Student: A phenylalanine sits beside two glutamates in one helix of our target, a NUDIX hydrolase from Streptomycetaceae. What suits such a site?

The target is: MSDERPAGWLPREEYLRTLPKTTAYTSMYFTDRAGRPVLLKASYTRTDTWQNPGGTMDPGETPWQTAVRETFEETGIVVTGTRPLLLTHFLAAGDDCPYGRIGFLFDGGVLTGHEIDAIVLDPAEHSAWQVRELADWKPDLTPDSFARLTACHTARATGRAGYLESARR

The starting minibinder is our working design: GDDEDEEDFRELLEVFIRNMKAAIEFAESIKKNKKKRRSPKKYPDILKLSILRIKYLLKELRKFF

The two are predicted to dock like this:
Amino acid sequence: MSDERPAGWLPREEYLRTLPKTTAYTSMYFTDRAGRPVLLKASYTRTDTWQNPGGTMDPGETPWQTAVRETFEETGIVVTGTRPLLLTHFLAAGDDCPYGRIGFLFDGGVLTGHEIDAIVLDPAEHSAWQVRELADWKPDLTPDSFARLTACHTARATGRAGYLESARR
Amino acid sequence: GDDEDEEDFRELLEVFIRNMKAAIEFAESIKKNKKKRRSPKKYPDILKLSILRIKYLLKELRKFF
Repeated sequence: MSDERPAGWLPREEYLRTLPKTTAYTSMYFTDRAGRPVLLKASYTRTDTWQNPGGTMDPGETPWQTAVRETFEETGIVVTGTRPLLLTHFLAAGDDCPYGRIGFLFDGGVLTGHEIDAIVLDPAEHSAWQVRELADWKPDLTPDSFARLTACHTARATGRAGYLESARR
Repeated sequence: GDDEDEEDFRELLEVFIRNMKAAIEFAESIKKNKKKRRSPKKYPDILKLSILRIKYLLKELRKFF
């Protein structure tokens, strides 16, 4: 007995397997009242870098829902309403990750001193938070990370969302 | 001044209220049939962090009484 499909028909499961995987992440851009970006230091274990609050989507979430949830979980900051997208980011697949990633970076807004001071971090994920002038972040970020932070800053100031790509070989 | 203190109190109270509402919503989701998550094992840690944040905010609010 043949397991052949009807002529000219491609089974949905077979077609879906041919599609490349791309995952999504989100982050939330915050400043203090002076317009200084607030970042979290990723834990020492693998990469020791500064980043916005954010993460990967749970099943059934939109990028916005993910950004709000991850922000609350990681910092305790509660973002309400719907806020502008600042930047879409594409990171190509590479040797260390076979999937491309699409980032959605939203404008979380301006934090009060009380909101910043109430941040309590999970040390397994983040070891510190800091507030600095935009230019003062440059020495502690990769060129790609600083370009994304700058793009978020510019998008808030202009009201025009940006798009950036990062290559992997 | 008195105006600065009143503004500071209102800002702190708003942050506290938002955190309380978020913590209640999260706790209720744990109590019921939890929302499907990639990492459900993190619920106790997230709740602990939320409690610590509320404790901090209560300590700060106490300074006004």

Tutor: Compare each candidate with the working design, remembering that all structures and binding outcomes here are computed, not measured. Substitutions are in the binder, and the residues they touch are the target's.

Student: Take A23Y+R38H+L49Y. A23 grazes F72, L49 rests on D122, and R38 pairs with D58 and hydrogen-bonds to the T56 and M57 backbone.

Tutor: Predicted binding is much weaker. Y23 adds nothing, and Y49 spreads over target V120 through P123, but H38 scarcely reaches D58. Salt bridges to E73 and E125 also vanish, so lost charge pairing may be responsible.

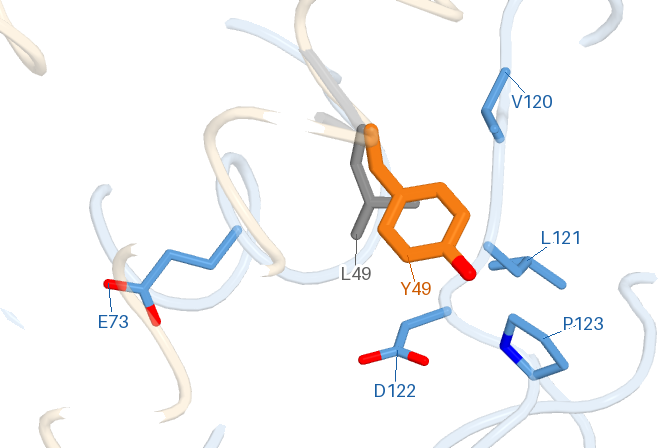
L49Y near target V120 through P123, with the old side chain gray, the new one orange and target residues blue. These views use one predicted model apiece and draw its polar contacts as dashes; the text counts only contacts that most of the models share.

Student: What about A23K+Y56R? Y56 lies against target D117 and A118.

Tutor: This gives far weaker predicted binding. No reliable pose emerges, so there are no contacts to explain it.

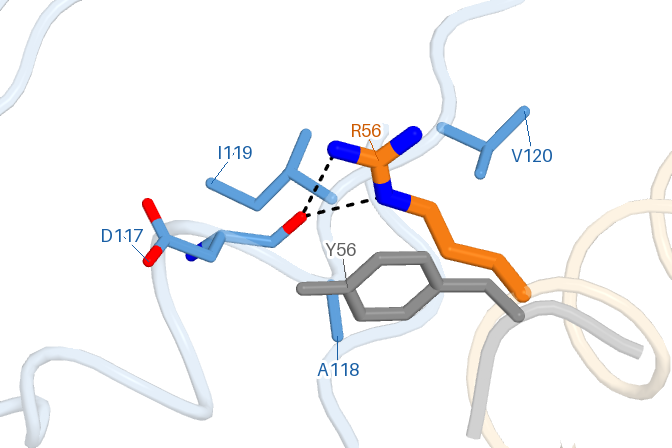
Y56R beside target D117 through V120.

Student: And A22V+A23K+L57F? A22 touches target F72, and L57 touches A118.

Tutor: Again predicted binding is much weaker, with an uncertain pose. All three side chains grow, so crowding is conceivable.

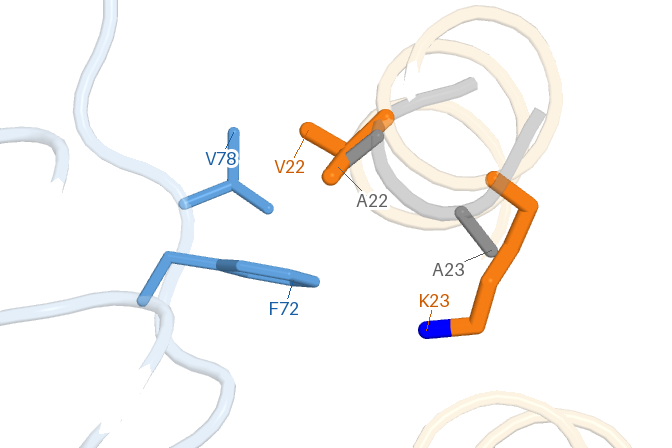
A22V+A23K near target F72 and V78.

Student: How does A22F+L49R fare, changing the contacts with F72 and D122?

Tutor: Predicted binding is weaker. F22 covers target F72 and V78, while R49 pairs with D122 and bonds to the E73 backbone. However, binder R37 loses its E73 salt bridge and binder R53 its bond to F72, perhaps outweighing the gains.

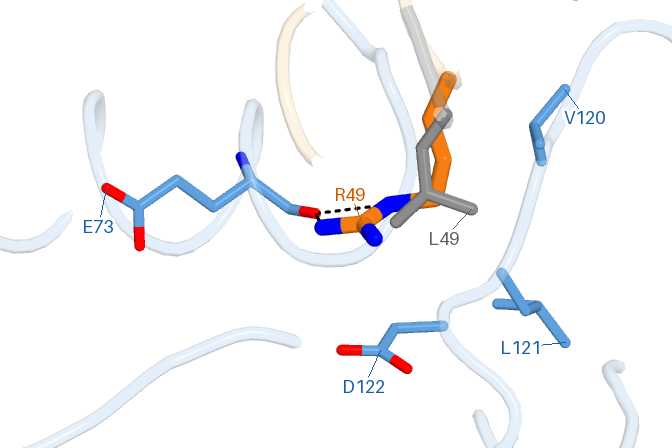
L49R among target E73, V120 and D122.

Student: Consider N19K+L49M+Y56S. N19 brushes F72, G76 and V78, while the other two cover D122, D117 and A118.

Tutor: Predicted binding becomes far weaker. The binder has no dependable placement, and I cannot separate the three effects.

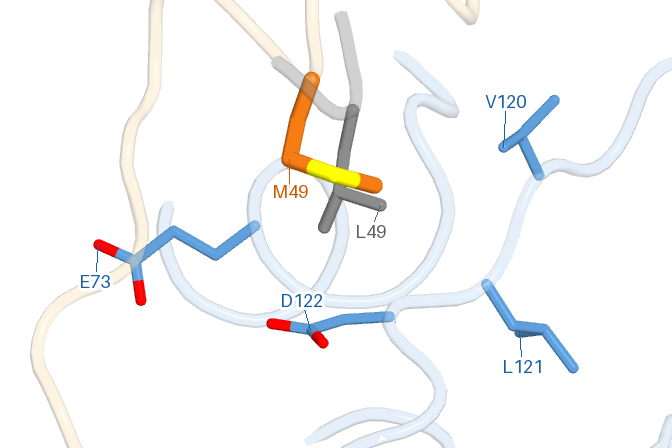
L49M near target V120 and D122.

Student: What of D8E+L49E? D8 hydrogen-bonds to target H114, and L49 meets D122.

Tutor: Much weaker binding is predicted, without a trustworthy pose. Target E73 and D122 might repel a glutamate at 49, though D8E could also matter.

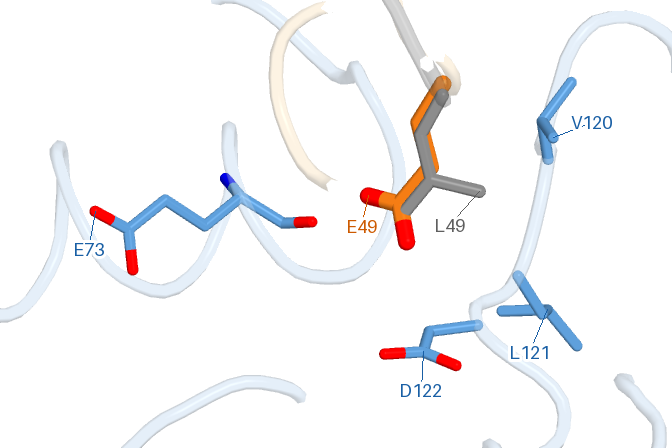
L49E near target E73 and D122.

Student: Suppose D8E+R53Y. Besides D8's contact with H114, this changes R53, which bonds to the backbone of target F72 through T75 and V120.

Tutor: The pair leaves predicted binding far weaker and the pose unresolved. Tyrosine cannot reproduce arginine's fan of hydrogen bonds, but this does not test it alone.

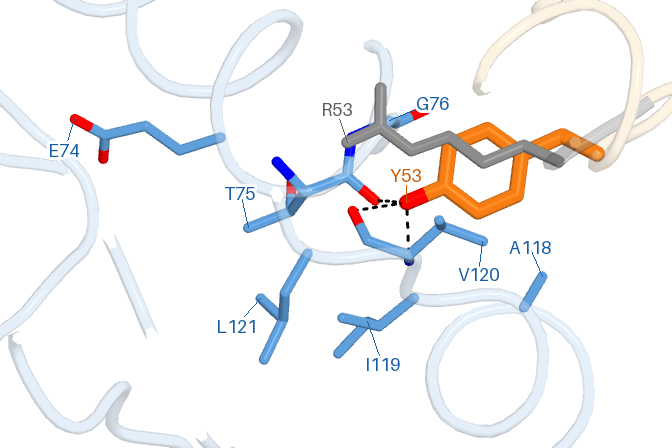
R53Y near target T75, G76 and V120.

Student: And R38K+R53F? Both arginines bond to target backbone, and R38 also pairs with D58.

Tutor: Predicted binding is much weaker, with no credible pose. Removing two sets of hydrogen bonds together may be too costly.

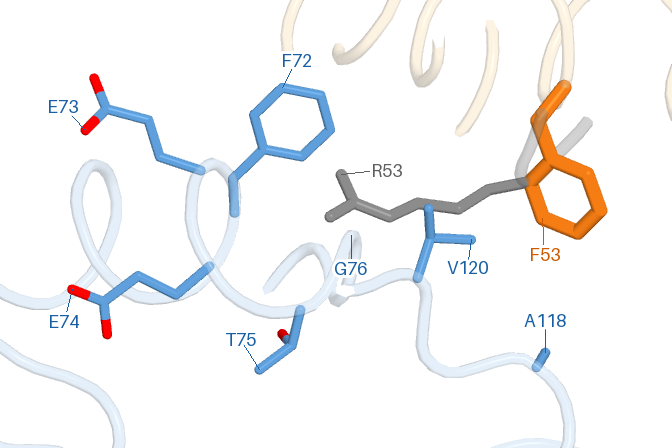
R53F beside target F72 through G76.

Student: Does N19L+R53A differ? It alters a light contact near G76 and the same backbone-binding arginine.

Tutor: It too has far weaker predicted binding and no settled pose. Alanine would presumably leave arginine's space unfilled.

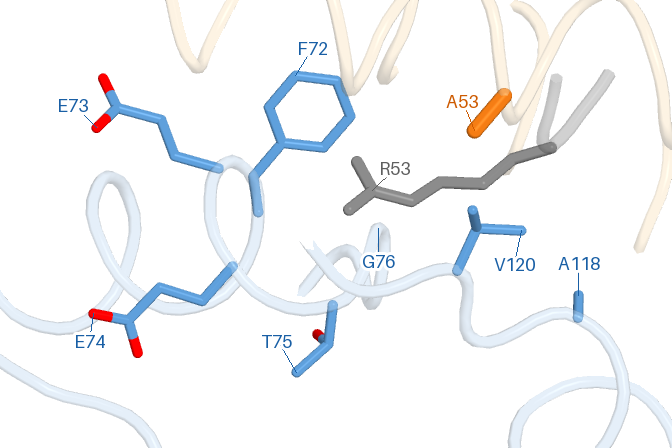
R53A laid onto the earlier design's pose, near target F72 through G76.

Student: What about E11Y+R18F+R53F? E11 pairs with target R33, R18 pairs with E115 and touches V78, and R53 holds the backbone.

Tutor: The prediction is much weaker binding, with no firm placement. These rings cannot replace either salt bridge, which may contribute.

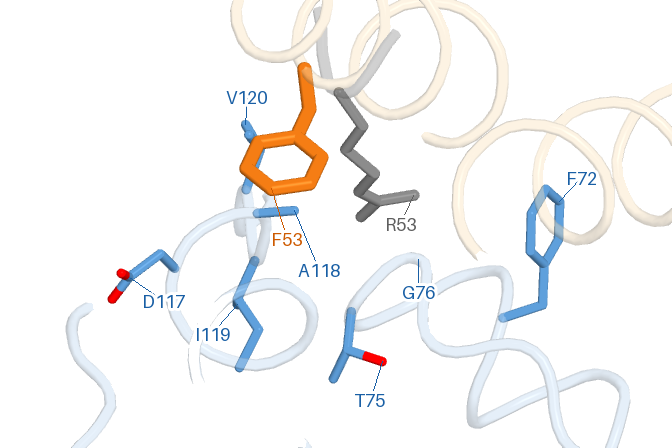
R53F laid onto the earlier design's pose, near target G76, A118 and V120.

Student: Then N19F+L52M+R53F? N19 skims G76, while L52 and R53 both lean on V120.

Tutor: Predicted binding comes out far weaker, and the pose is unclear. Every candidate so far with R53F fares poorly, although it never appears alone.

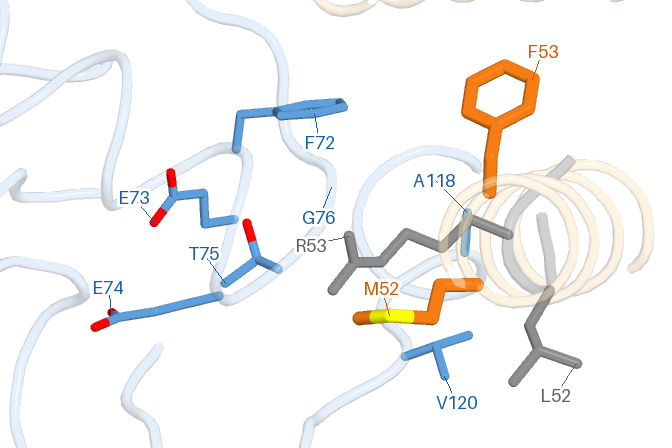
R53F+L52M laid onto the earlier design's pose, near target G76, A118 and V120.

Student: How about V15I+Y56K? V15 touches target E115, and Y56 covers D117 and A118.

Tutor: Predicted binding is stronger, so this becomes the working design. I15 reaches both H114 and E115, and K56 hydrogen-bonds to the D117 and I119 backbone. Binder E11 trades target R33 for T112 and H114. Extra packing and lysine's fit to backbone carbonyls could both help. Arginine at 56 fared differently, but came with A23K.

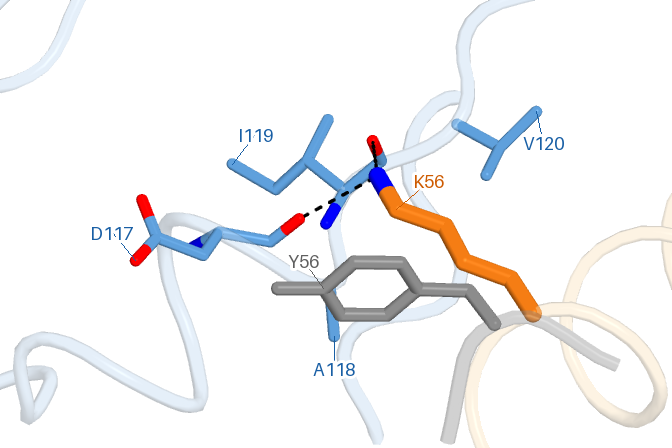
Y56K beside target D117 and I119.

Student: From there, what does I46K+S50Y do? I46 rests on target E73, and S50 hardly touches F72.

Tutor: It makes predicted binding weaker. K46 pairs with E73 and Y50 lies against F72, but binder R37 loses E73. The new salt bridge may merely replace an existing one.

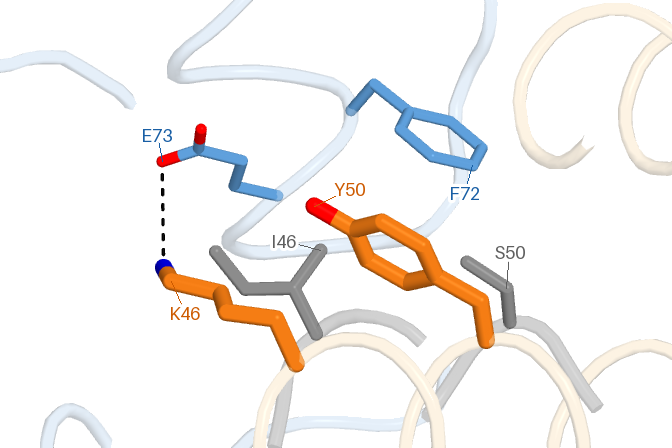
S50Y+I46K beside target F72 and E73.

Student: And A22F+L49K? A22 now contacts F72 and V78, while L49 still meets D122.

Tutor: Predicted binding is far weaker. F22 keeps the same partners, and K49 bonds to the E73 and V120 backbone. The pose shifts, with binder E11 leaving T112 and H114. Both A22F candidates lose ground, suggesting limited room, but both also put a positive charge at 49.

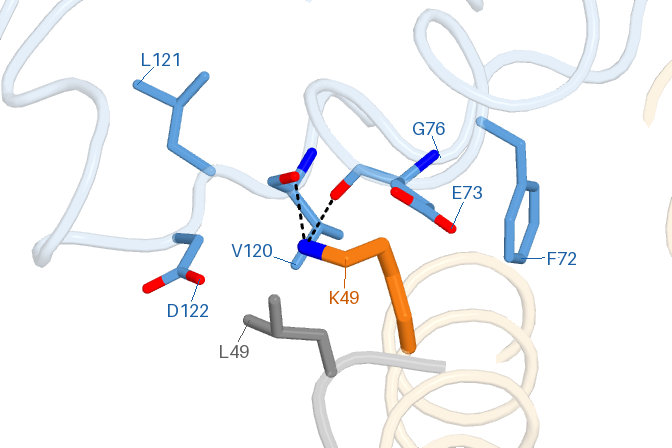
L49K among target F72, E73, G76 and V120.

Student: Consider I15F+R37E+R53K. I15 touches H114 and E115, R37 pairs with D58 and E73, and R53 bonds to target backbone.

Tutor: Much weaker predicted binding follows, with no convincing pose. E37 would face two acids, making repulsion one plausible cause.

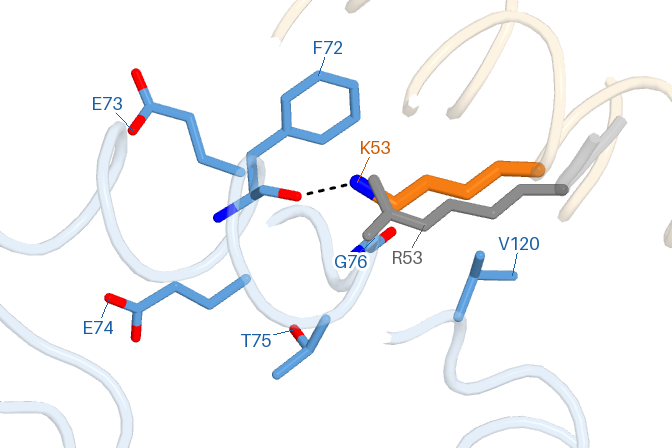
R53K near target F72 through G76 and V120.

Student: What about N19S+M20A+R38H? N19 grazes the G76 region, M20 has no steady partner, and R38 engages T56, D58 and P59.

Tutor: Here predicted binding is weaker. S19 remains marginal, while A20 and H38 make no lasting contact. As before, histidine loses the D58 salt bridge, probably because it is shorter and mostly uncharged.

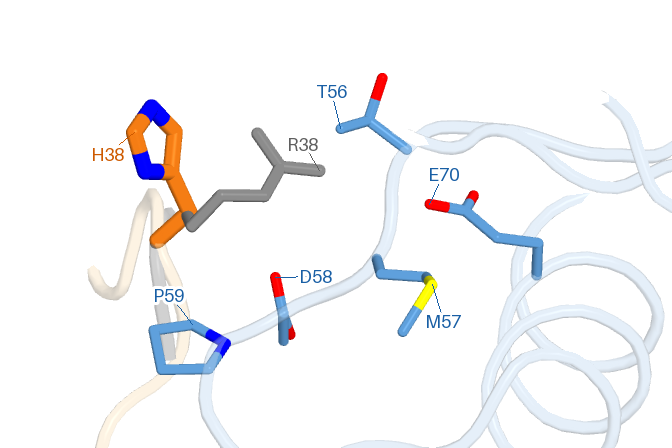
R38H near target T56, D58 and P59.

Student: And L49N+R53Y+L57I? L49 meets D122, R53 bonds to the F72, E73, T75 and V120 backbone, and L57 just brushes A118.

Tutor: Stronger binding is predicted, and all three enter the working design. Y53 nestles against target G76, I77, A118 and I119 and hydrogen-bonds to the E115 backbone. N49 touches V120, I57 contacts H114 and A118, and binder R18 gains a bond to the V78 backbone. Tyrosine seems to fill a largely nonpolar patch while satisfying its hydroxyl. Its different result alongside D8E suggests that the accompanying residues matter.

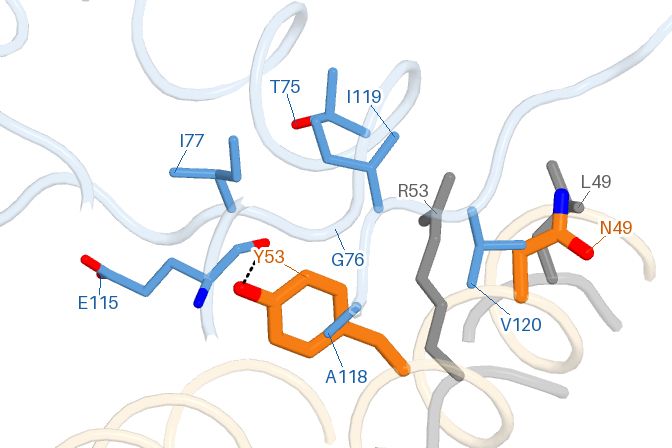
R53Y+L49N among target G76, I77, E115, A118, I119 and V120.

Student: What happens with I46V+N49M+Y53F? I46 touches E73, N49 touches V120, and Y53 has those new contacts.

Tutor: Predicted binding turns far weaker. V46 keeps E73, and M49 spans V120 through D122. F53 touches only A118 and V120, losing the E115 bond. That suggests the hydroxyl helps seat the ring, though the other substitutions may share the blame.

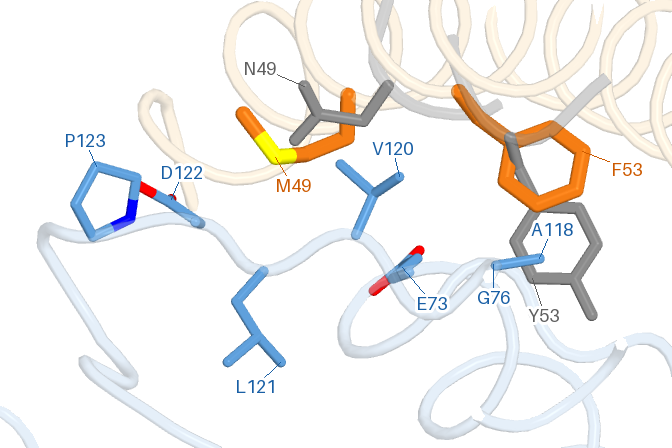
Y53F+N49M near target G76, A118, V120 and D122.

Student: Which design is best overall?

Tutor: The one carrying V15I+L49N+R53Y+Y56K+L57I, with a confidently modelled interface and much stronger predicted binding than the start.

Its sequence is: GDDEDEEDFRELLEIFIRNMKAAIEFAESIKKNKKKRRSPKKYPDILKNSILYIKKILKELRKFF

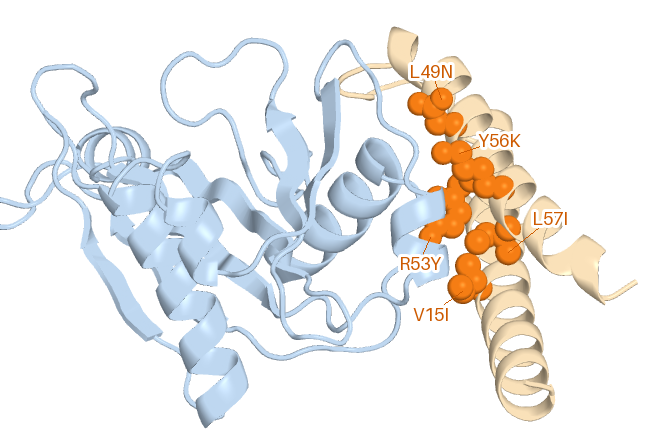
The final complex, with the target pale blue, the binder pale orange and side chains that differ from the start as orange spheres.

Student: So what does this target want from a binder?

Tutor: The predictions favor tyrosine at binder position 53, packed against target G76, I77, A118 and I119 and bonded to the E115 backbone. Around it they favor asparagine at 49, lysine at 56 reaching the I119 backbone, and isoleucines at 15 and 57 against E115, H114 and A118. These arrived in groups, so none earns sole credit.

They also favor keeping binder A22 and F26 against target F72, along with the salt bridges from binder E11, R18, R38 and K42 to target R33, E115, D58 and E125, respectively.

They disfavor candidates with histidine at 38, phenylalanine at 53, larger residues at 22 or 23, or acids at 37 or 49, facing the target's own acids.